Student: The site on this DUF2187 domain-containing protein from Lactobacillales mixes greasy and aromatic side chains with exposed backbone and charges of both signs. How does a nanobody satisfy them all?

Target: MEIVDYLAKRVKIVSIENKIWIGRVSDYTTSADNDDEGEYICITPESGKLQGQPVVFYPNEIKKIELI

Starting nanobody: QVQLVESGGGLVQAGDSLRLSCAASGRTSSIKIMAWFRQAPGKEREFVAAIHLGADITYYADSVRGRFTISKDNAKNTVNLRMNSLKSEDTAIYYCAAGRRGTPDPDNWSGTVNYWGQGTQVTVSS

The two are predicted to dock like this:
Amino acid sequence: MEIVDYLAKRVKIVSIENKIWIGRVSDYTTSADNDDEGEYICITPESGKLQGQPVVFYPNEIKKIELI
Amino acid sequence: QVQLVESGGGLVQAGDSLRLSCAASGRTSSIKIMAWFRQAPGKEREFVAAIHLGADITYYADSVRGRFTISKDNAKNTVNLRMNSLKSEDTAIYYCAAGRRGTPDPDNWSGTVNYWGQGTQVTVSS
């Protein structure tokens, strides 16, 4: 499943630090021409200290992502 | 590998504004987040503000929200902290910080930091 398939959908992310993040995907970025930024996904957490604030995940920071 | 140099600290009166700057040099292409922390006498270093350099997303500690603004200079891997409505409680050494991870950790902001500056003193007299 590609990252673009999650856009606007509710996901559960397990980070590489084994932290669980739940929220709606509010943005994603891909660039074939810009390796520095790379592809990333942005979610808005539903709870926790960053509730309502966008959080960026690069692919190497995601252990698992699933639709919920 | 990455050097961080703070500037702009000083002595001001309560209610004044002050602007801190942090310039990053060296192997800066891996840096995803830059941030400010502060340490008051007798206290642990605490998170103040952070900015995700690629996405321009900002985060603030509750104690400074609405008074402090973190921003970046697109050309220089430089971040600024504009501090308005300063209070005596803002007196501290302010540290620039940089991290290679793009995901913040609000339970342990300092745990995401890979590089620290030497700090600049801000003193707010009443």

Tutor: Its CDR loops have to match both shape and polarity. None of these binders has been made or tested, so the structures and binding effects are all predictions. Numbering runs sequentially along each chain, and each variant is built on the current lead, initially the starting nanobody.

Student: Is Gly102Ala, in CDR3, harmful or helpful to the complex?

Tutor: Neither; it is predicted to be roughly neutral. The backbone hydrogen bond to target Glu61 survives, and the methyl meets target Val56 and Tyr58, but binder His52 loses its hydrogen bond to that tyrosine. Glycine stays.

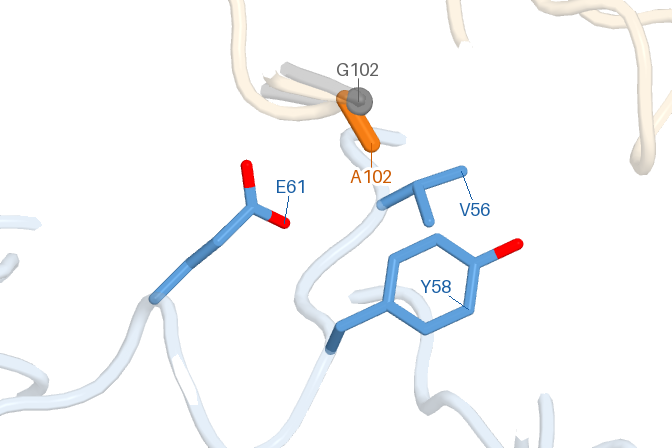
Gly102Ala beside target Val56, Tyr58 and Glu61, with the old residue gray, the new one orange and the target's residues blue. Dashes in these pictures mark polar contacts in a single prediction; the discussion ignores those that don't recur across predictions.

Student: Could Arg101His, next door, weaken the interaction?

Tutor: Unlikely; predicted binding stays similar. Histidine gives up the salt bridge to target Glu17 but still rests on target Ile16 and adds contact with Glu61. Binder His52 and Thr103 also lose hydrogen bonds. It is not adopted.

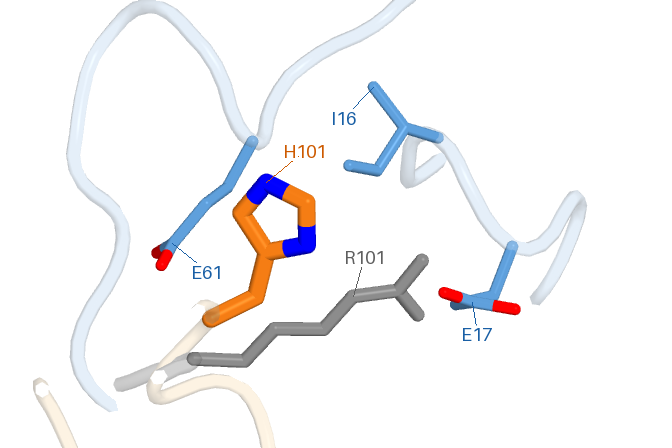
Arg101His with target Ile16, Glu17 and Glu61.

Student: Weaker or stronger: the binder with Ile57Trp, in CDR2?

Tutor: Much weaker, by prediction. Isoleucine sits against target Pro54, whereas tryptophan yields no reliable model of the complex. Its double ring may be too large, so isoleucine remains.

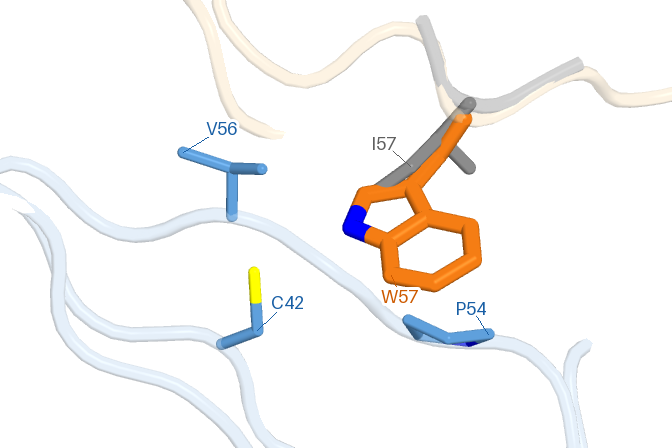
Ile57Trp near target Cys42, Pro54 and Val56.

Student: Does Thr103Ser, in CDR3, improve on the current lead?

Tutor: No, computed binding is on a par. Serine keeps the hydrogen bonds to target Glu61 and contact with Phe57, though it loses target Trp21 and the bond to Val56's backbone. The shared hydroxyl seems to matter more than the methyl. Threonine stays.

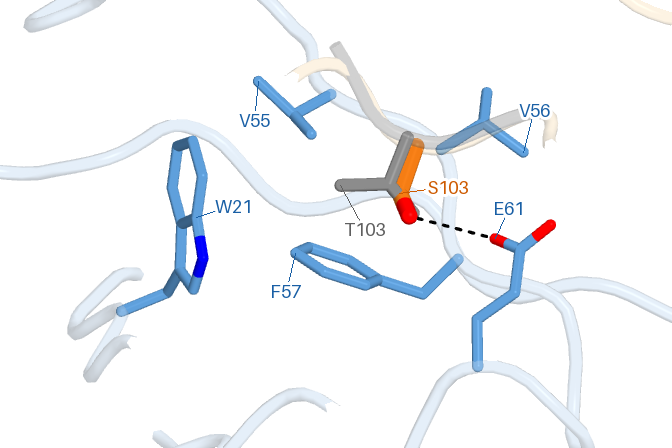
Thr103Ser among target Trp21, Val56, Phe57 and Glu61.

Student: With Thr58Val, in CDR2, does the binder become less sticky?

Tutor: No, it is modelled as about equally sticky. Threonine only grazes target Gln53 and valine makes no lasting contact, so little seems at stake. The current lead stands.

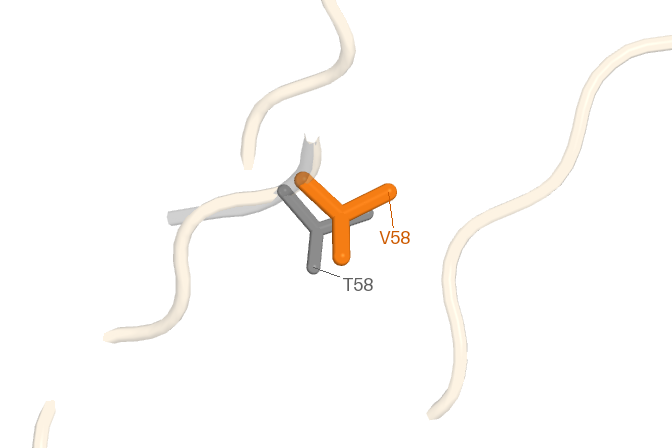
Thr58Val, with no target residue close enough to draw.

Student: Were the binder to carry Gly54Pro, in CDR2, how would it fare?

Tutor: Better, the prediction says, and it becomes the current lead. Glycine brushes target Glu37 and Tyr40; proline brushes Asn34, Tyr40 and Tyr58. Binder His52 even loses its packing and hydrogen bond with target Tyr58. Contacts don't explain the gain; perhaps proline's ring steadies the loop.

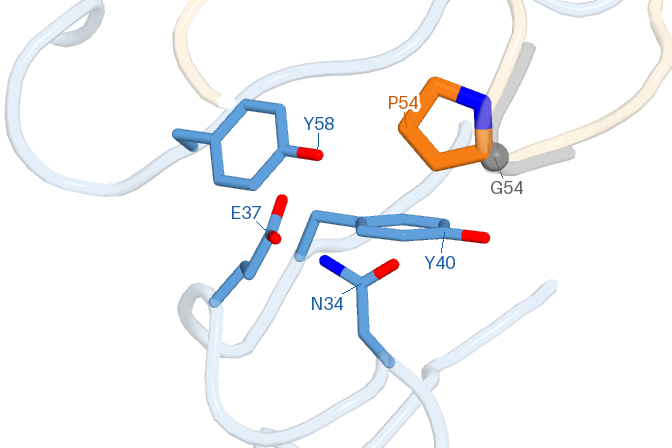
Gly54Pro near target Asn34, Glu37, Tyr40 and Tyr58.

Student: Is Arg101Leu harmful or helpful?

Tutor: Helpful to predicted binding, so it joins proline in the current lead. Leucine trades the salt bridge with target Glu17 for packing against Ile16 and Glu17. Exposed salt bridges compete with water and often contribute little, and leucine probably suits the greasy Ile16 better than polar arginine or histidine does.

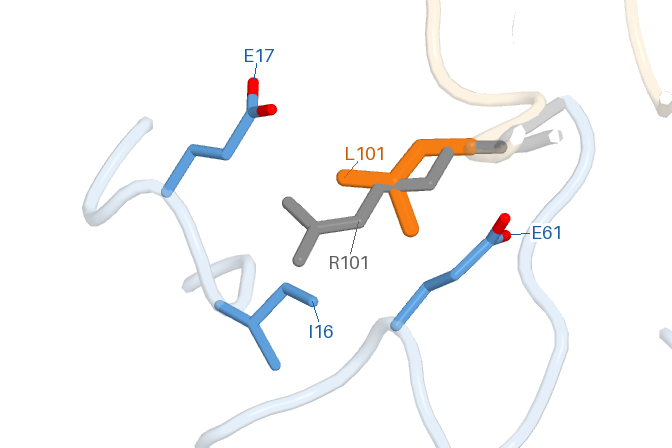
Arg101Leu with target Ile16, Glu17 and Glu61.

Student: Could Ile31Thr, in CDR1, weaken the interaction?

Tutor: Unlikely; it is expected to stay similar. Neither side chain touches the target consistently. Binder Thr103 loses a hydrogen bond to target Glu61, at no evident cost. Isoleucine is retained.

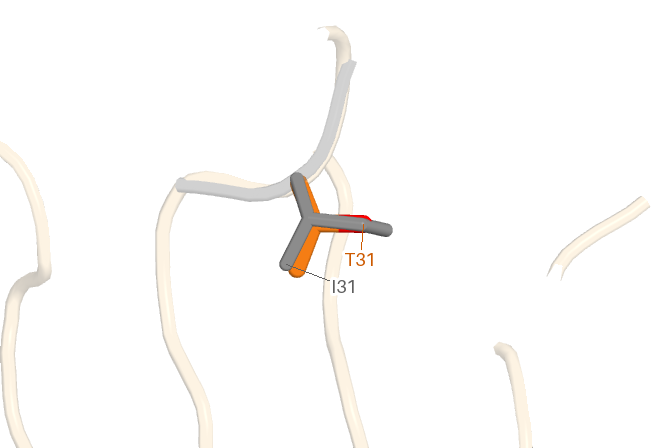
Ile31Thr, with no target residue near enough to show.

Student: Weaker or stronger with Gly102Lys?

Tutor: Far weaker in the prediction, and it is dropped. Glycine's backbone bonds to target Glu61, but with lysine no dependable binding arrangement emerges. A space that accepts alanine may not fit a long, charged chain.

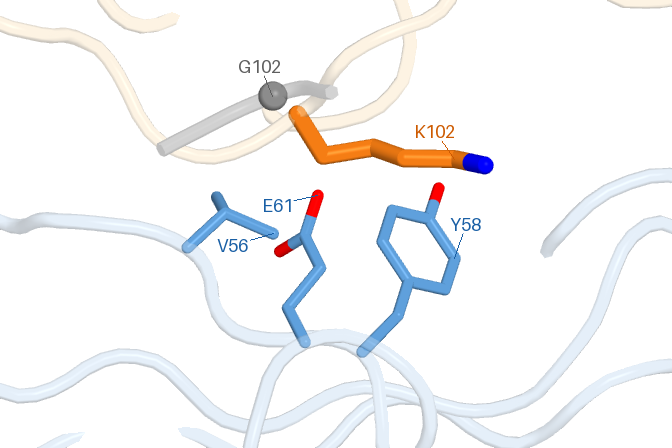
Gly102Lys beside target Val56, Tyr58 and Glu61.

Student: Does Gly102Arg improve on the current lead?

Tutor: No, predicted binding declines sharply. Arginine forms a salt bridge with target Glu61 and lies against Val56 and Phe57. However, binder Leu101 leaves target Ile16, and binder Thr103 loses target Trp21 and Phe57. The bulk seems to displace its neighbours, so glycine stays.

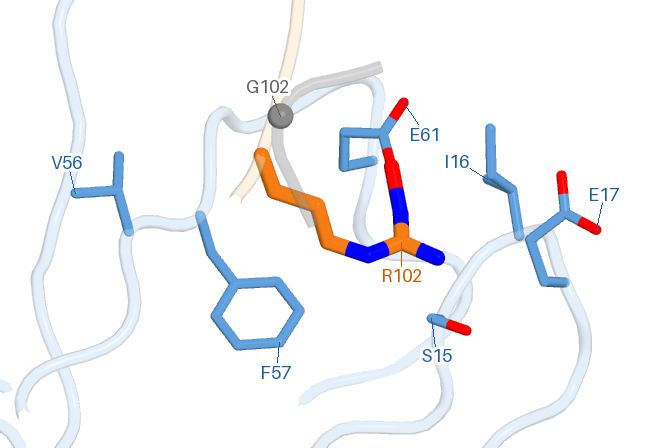
Gly102Arg among target Ile16, Val56, Phe57 and Glu61.

Student: With the reversal Pro54Gly, does the binder become less sticky?

Tutor: Yes, less sticky by prediction, so proline is kept. Glycine loses a light touch on target Asn34, while binder His52 regains target Tyr58. That recovered contact doesn't compensate, which fits the idea that proline helps through loop shape.

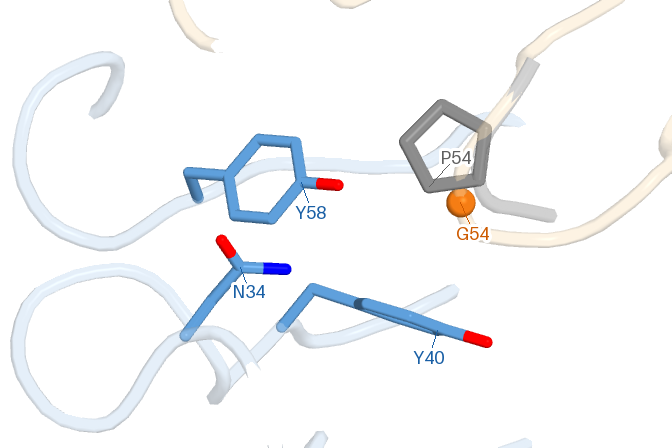
Pro54Gly near target Asn34, Tyr40 and Tyr58.

Student: How would the binder fare with Pro106Ile, in CDR3?

Tutor: Likely far worse than the current lead, which stands. Both residues lie against target Lys49 and Leu50, but with isoleucine, binder Asp107 loses its salt bridge to that lysine. Proline may hold the turn that positions the aspartate.

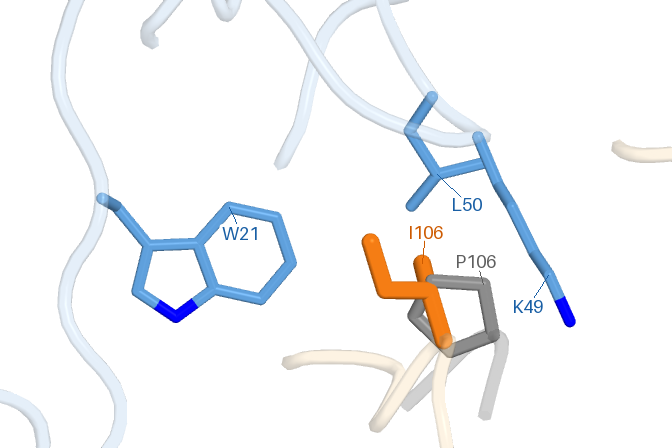
Pro106Ile with target Trp21, Lys49 and Leu50.

Student: Is Pro54Met harmful or helpful?

Tutor: Very harmful to predicted binding, and it is discarded. Methionine skims target Asn34, Tyr40 and Tyr58 just as proline does, and binder His52 regains target Tyr58. The contacts don't account for the drop, though methionine, like glycine, lacks proline's backbone restraint.

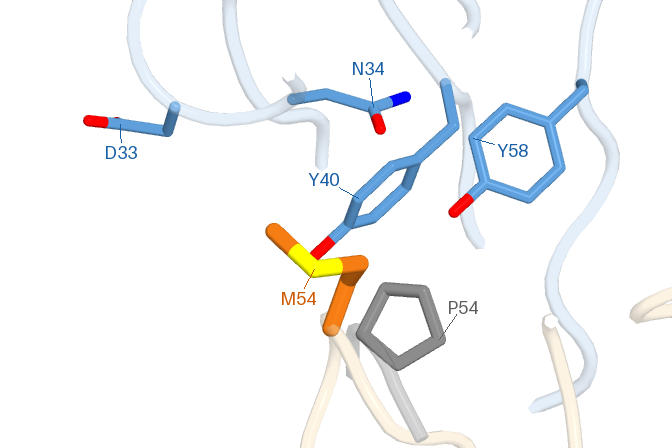
Pro54Met near target Asp33, Asn34, Tyr40 and Tyr58.

Student: Could Ala55Trp, in CDR2, weaken the interaction?

Tutor: Yes, it is predicted to weaken it greatly. Alanine nestles against target Tyr40; with tryptophan, the complex cannot be modelled with confidence. There is probably too little room, and alanine remains.

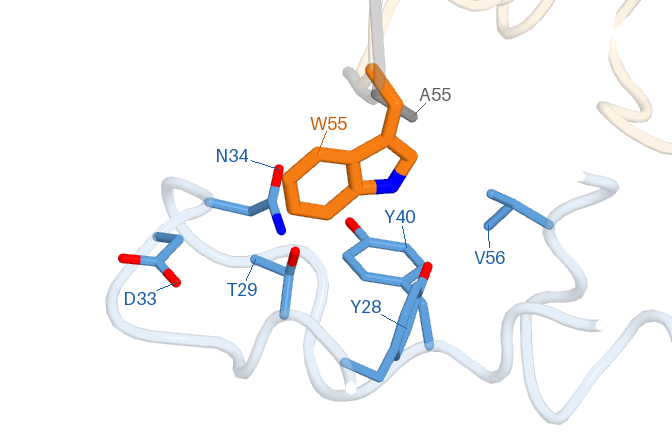
Ala55Trp among target Tyr28, Asn34, Tyr40 and Val56.

Student: Weaker or stronger with Thr58Arg?

Tutor: Neither, as modelled. Arginine, like threonine, only grazes target Gln53. Together with the valine variant, this suggests a peripheral, tolerant position. Threonine stays.

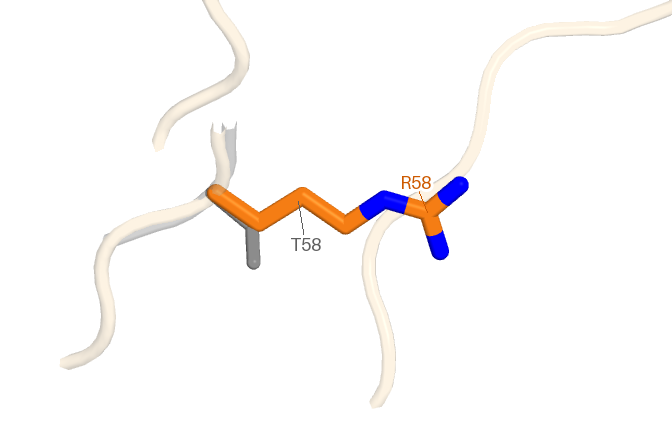
Thr58Arg, with no target residue within drawing range.

Student: Does His52Phe, in CDR2, improve on the current lead?

Tutor: Yes, predicted binding improves, and this becomes the current lead. Histidine packs only against target Val56 here, while phenylalanine spans Tyr40, Val56 and Tyr58. A nonpolar ring plausibly suits this aromatic, greasy patch. Other contacts shift: binder Leu101 and Thr103 gain contacts with target Glu61 but lose Glu17 and Trp21 respectively, and binder Ala55 leaves target Tyr40.

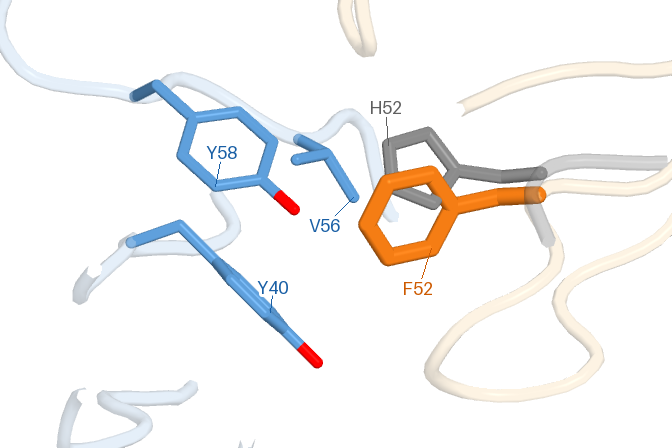
His52Phe against target Tyr40, Val56 and Tyr58.

Student: With Thr103Gly, does the binder become less sticky?

Tutor: Yes, much less sticky in the prediction, so threonine stays. Glycine loses the hydrogen bonds to target Glu61 and Val56 and the packing on Phe57, while binder Leu101 slips off target Ile16. Since serine is tolerated, a small hydroxyl side chain looks like the anchor.

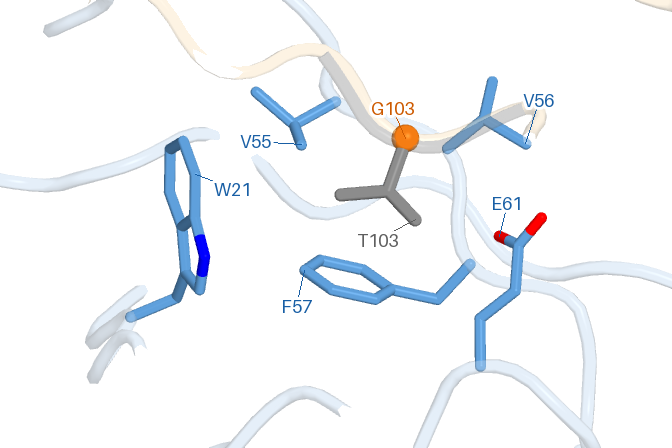
Thr103Gly among target Trp21, Val56, Phe57 and Glu61.

Student: How would the binder fare with Phe52Lys?

Tutor: Likely much worse, and phenylalanine is kept. The ring covers target Tyr40, Val56 and Tyr58, whereas lysine gives no trustworthy bound structure. Burying a charge in that patch is presumably costly.

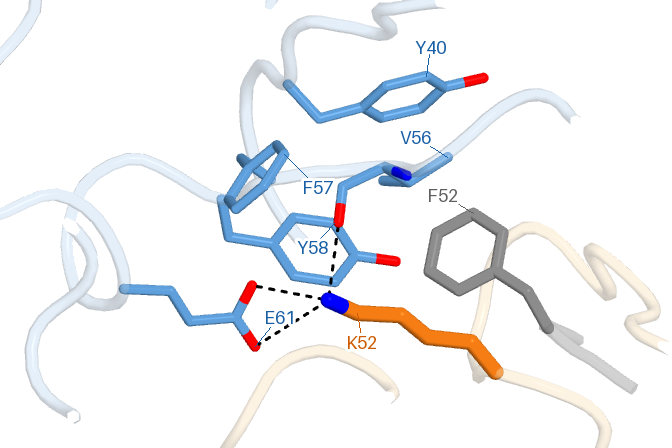
Phe52Lys with target Tyr40, Val56 and Tyr58.

Student: Is Ser29Asn, in CDR1, harmful or helpful?

Tutor: Neither; the computed effect is roughly neutral. Both small polar residues merely brush target Glu37, and serine remains.

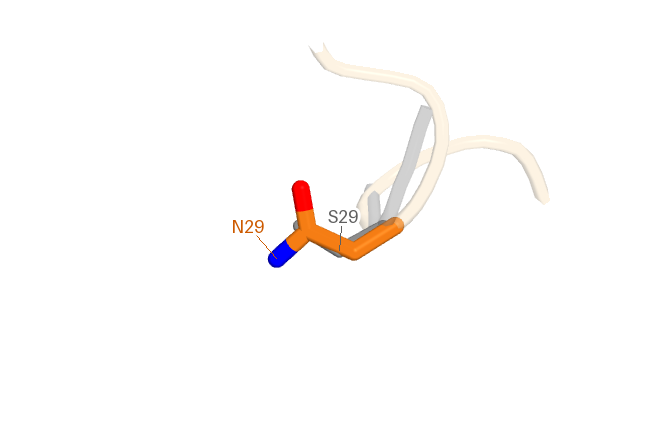
Ser29Asn, with no target residue close enough to appear.

Student: Which design comes out best, and what does this target want?

Tutor: The best carries His52Phe/Gly54Pro/Arg101Leu. It is predicted to bind far better than the starting nanobody, with a confidently modelled interface.

Final nanobody: QVQLVESGGGLVQAGDSLRLSCAASGRTSSIKIMAWFRQAPGKEREFVAAIFLPADITYYADSVRGRFTISKDNAKNTVNLRMNSLKSEDTAIYYCAAGRLGTPDPDNWSGTVNYWGQGTQVTVSS

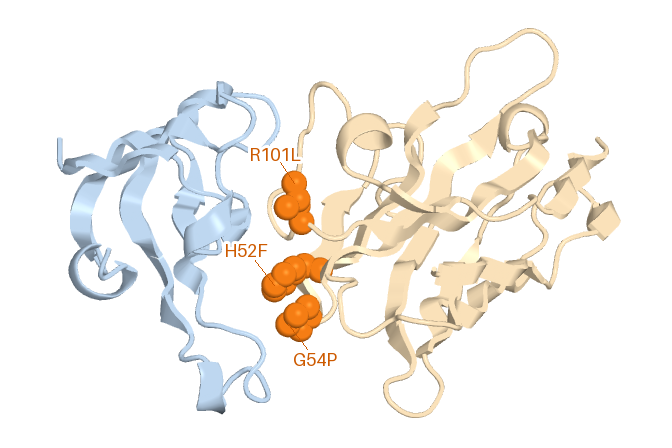
The final complex, with the target pale blue, the binder pale orange and side chains that differ from the start as orange spheres.

Tutor: The predictions favor a nonpolar ring at binder position 52 over target Tyr40, Val56 and Tyr58, and leucine at binder 101 against target Ile16. Binder 103 wants a small hydroxyl side chain bonding to target Glu61, with glycine or alanine before it. Proline is favored at binder 54 and 106, probably for loop shape.

Around that core, binder Ile57 and Tyr59 meet target Pro54, binder Pro104 rests on target Leu50 and Val55, and binder Asp105 and Asp107 form salt bridges with target Lys19, Asp107 also reaching Lys49. Binder positions 29, 31 and 58 seem to matter little. The predictions disfavor tryptophan at binder 55 or 57, lysine at 52, long basic side chains at 102, glycine at 103, and the replacements tried for the prolines at 54 and 106.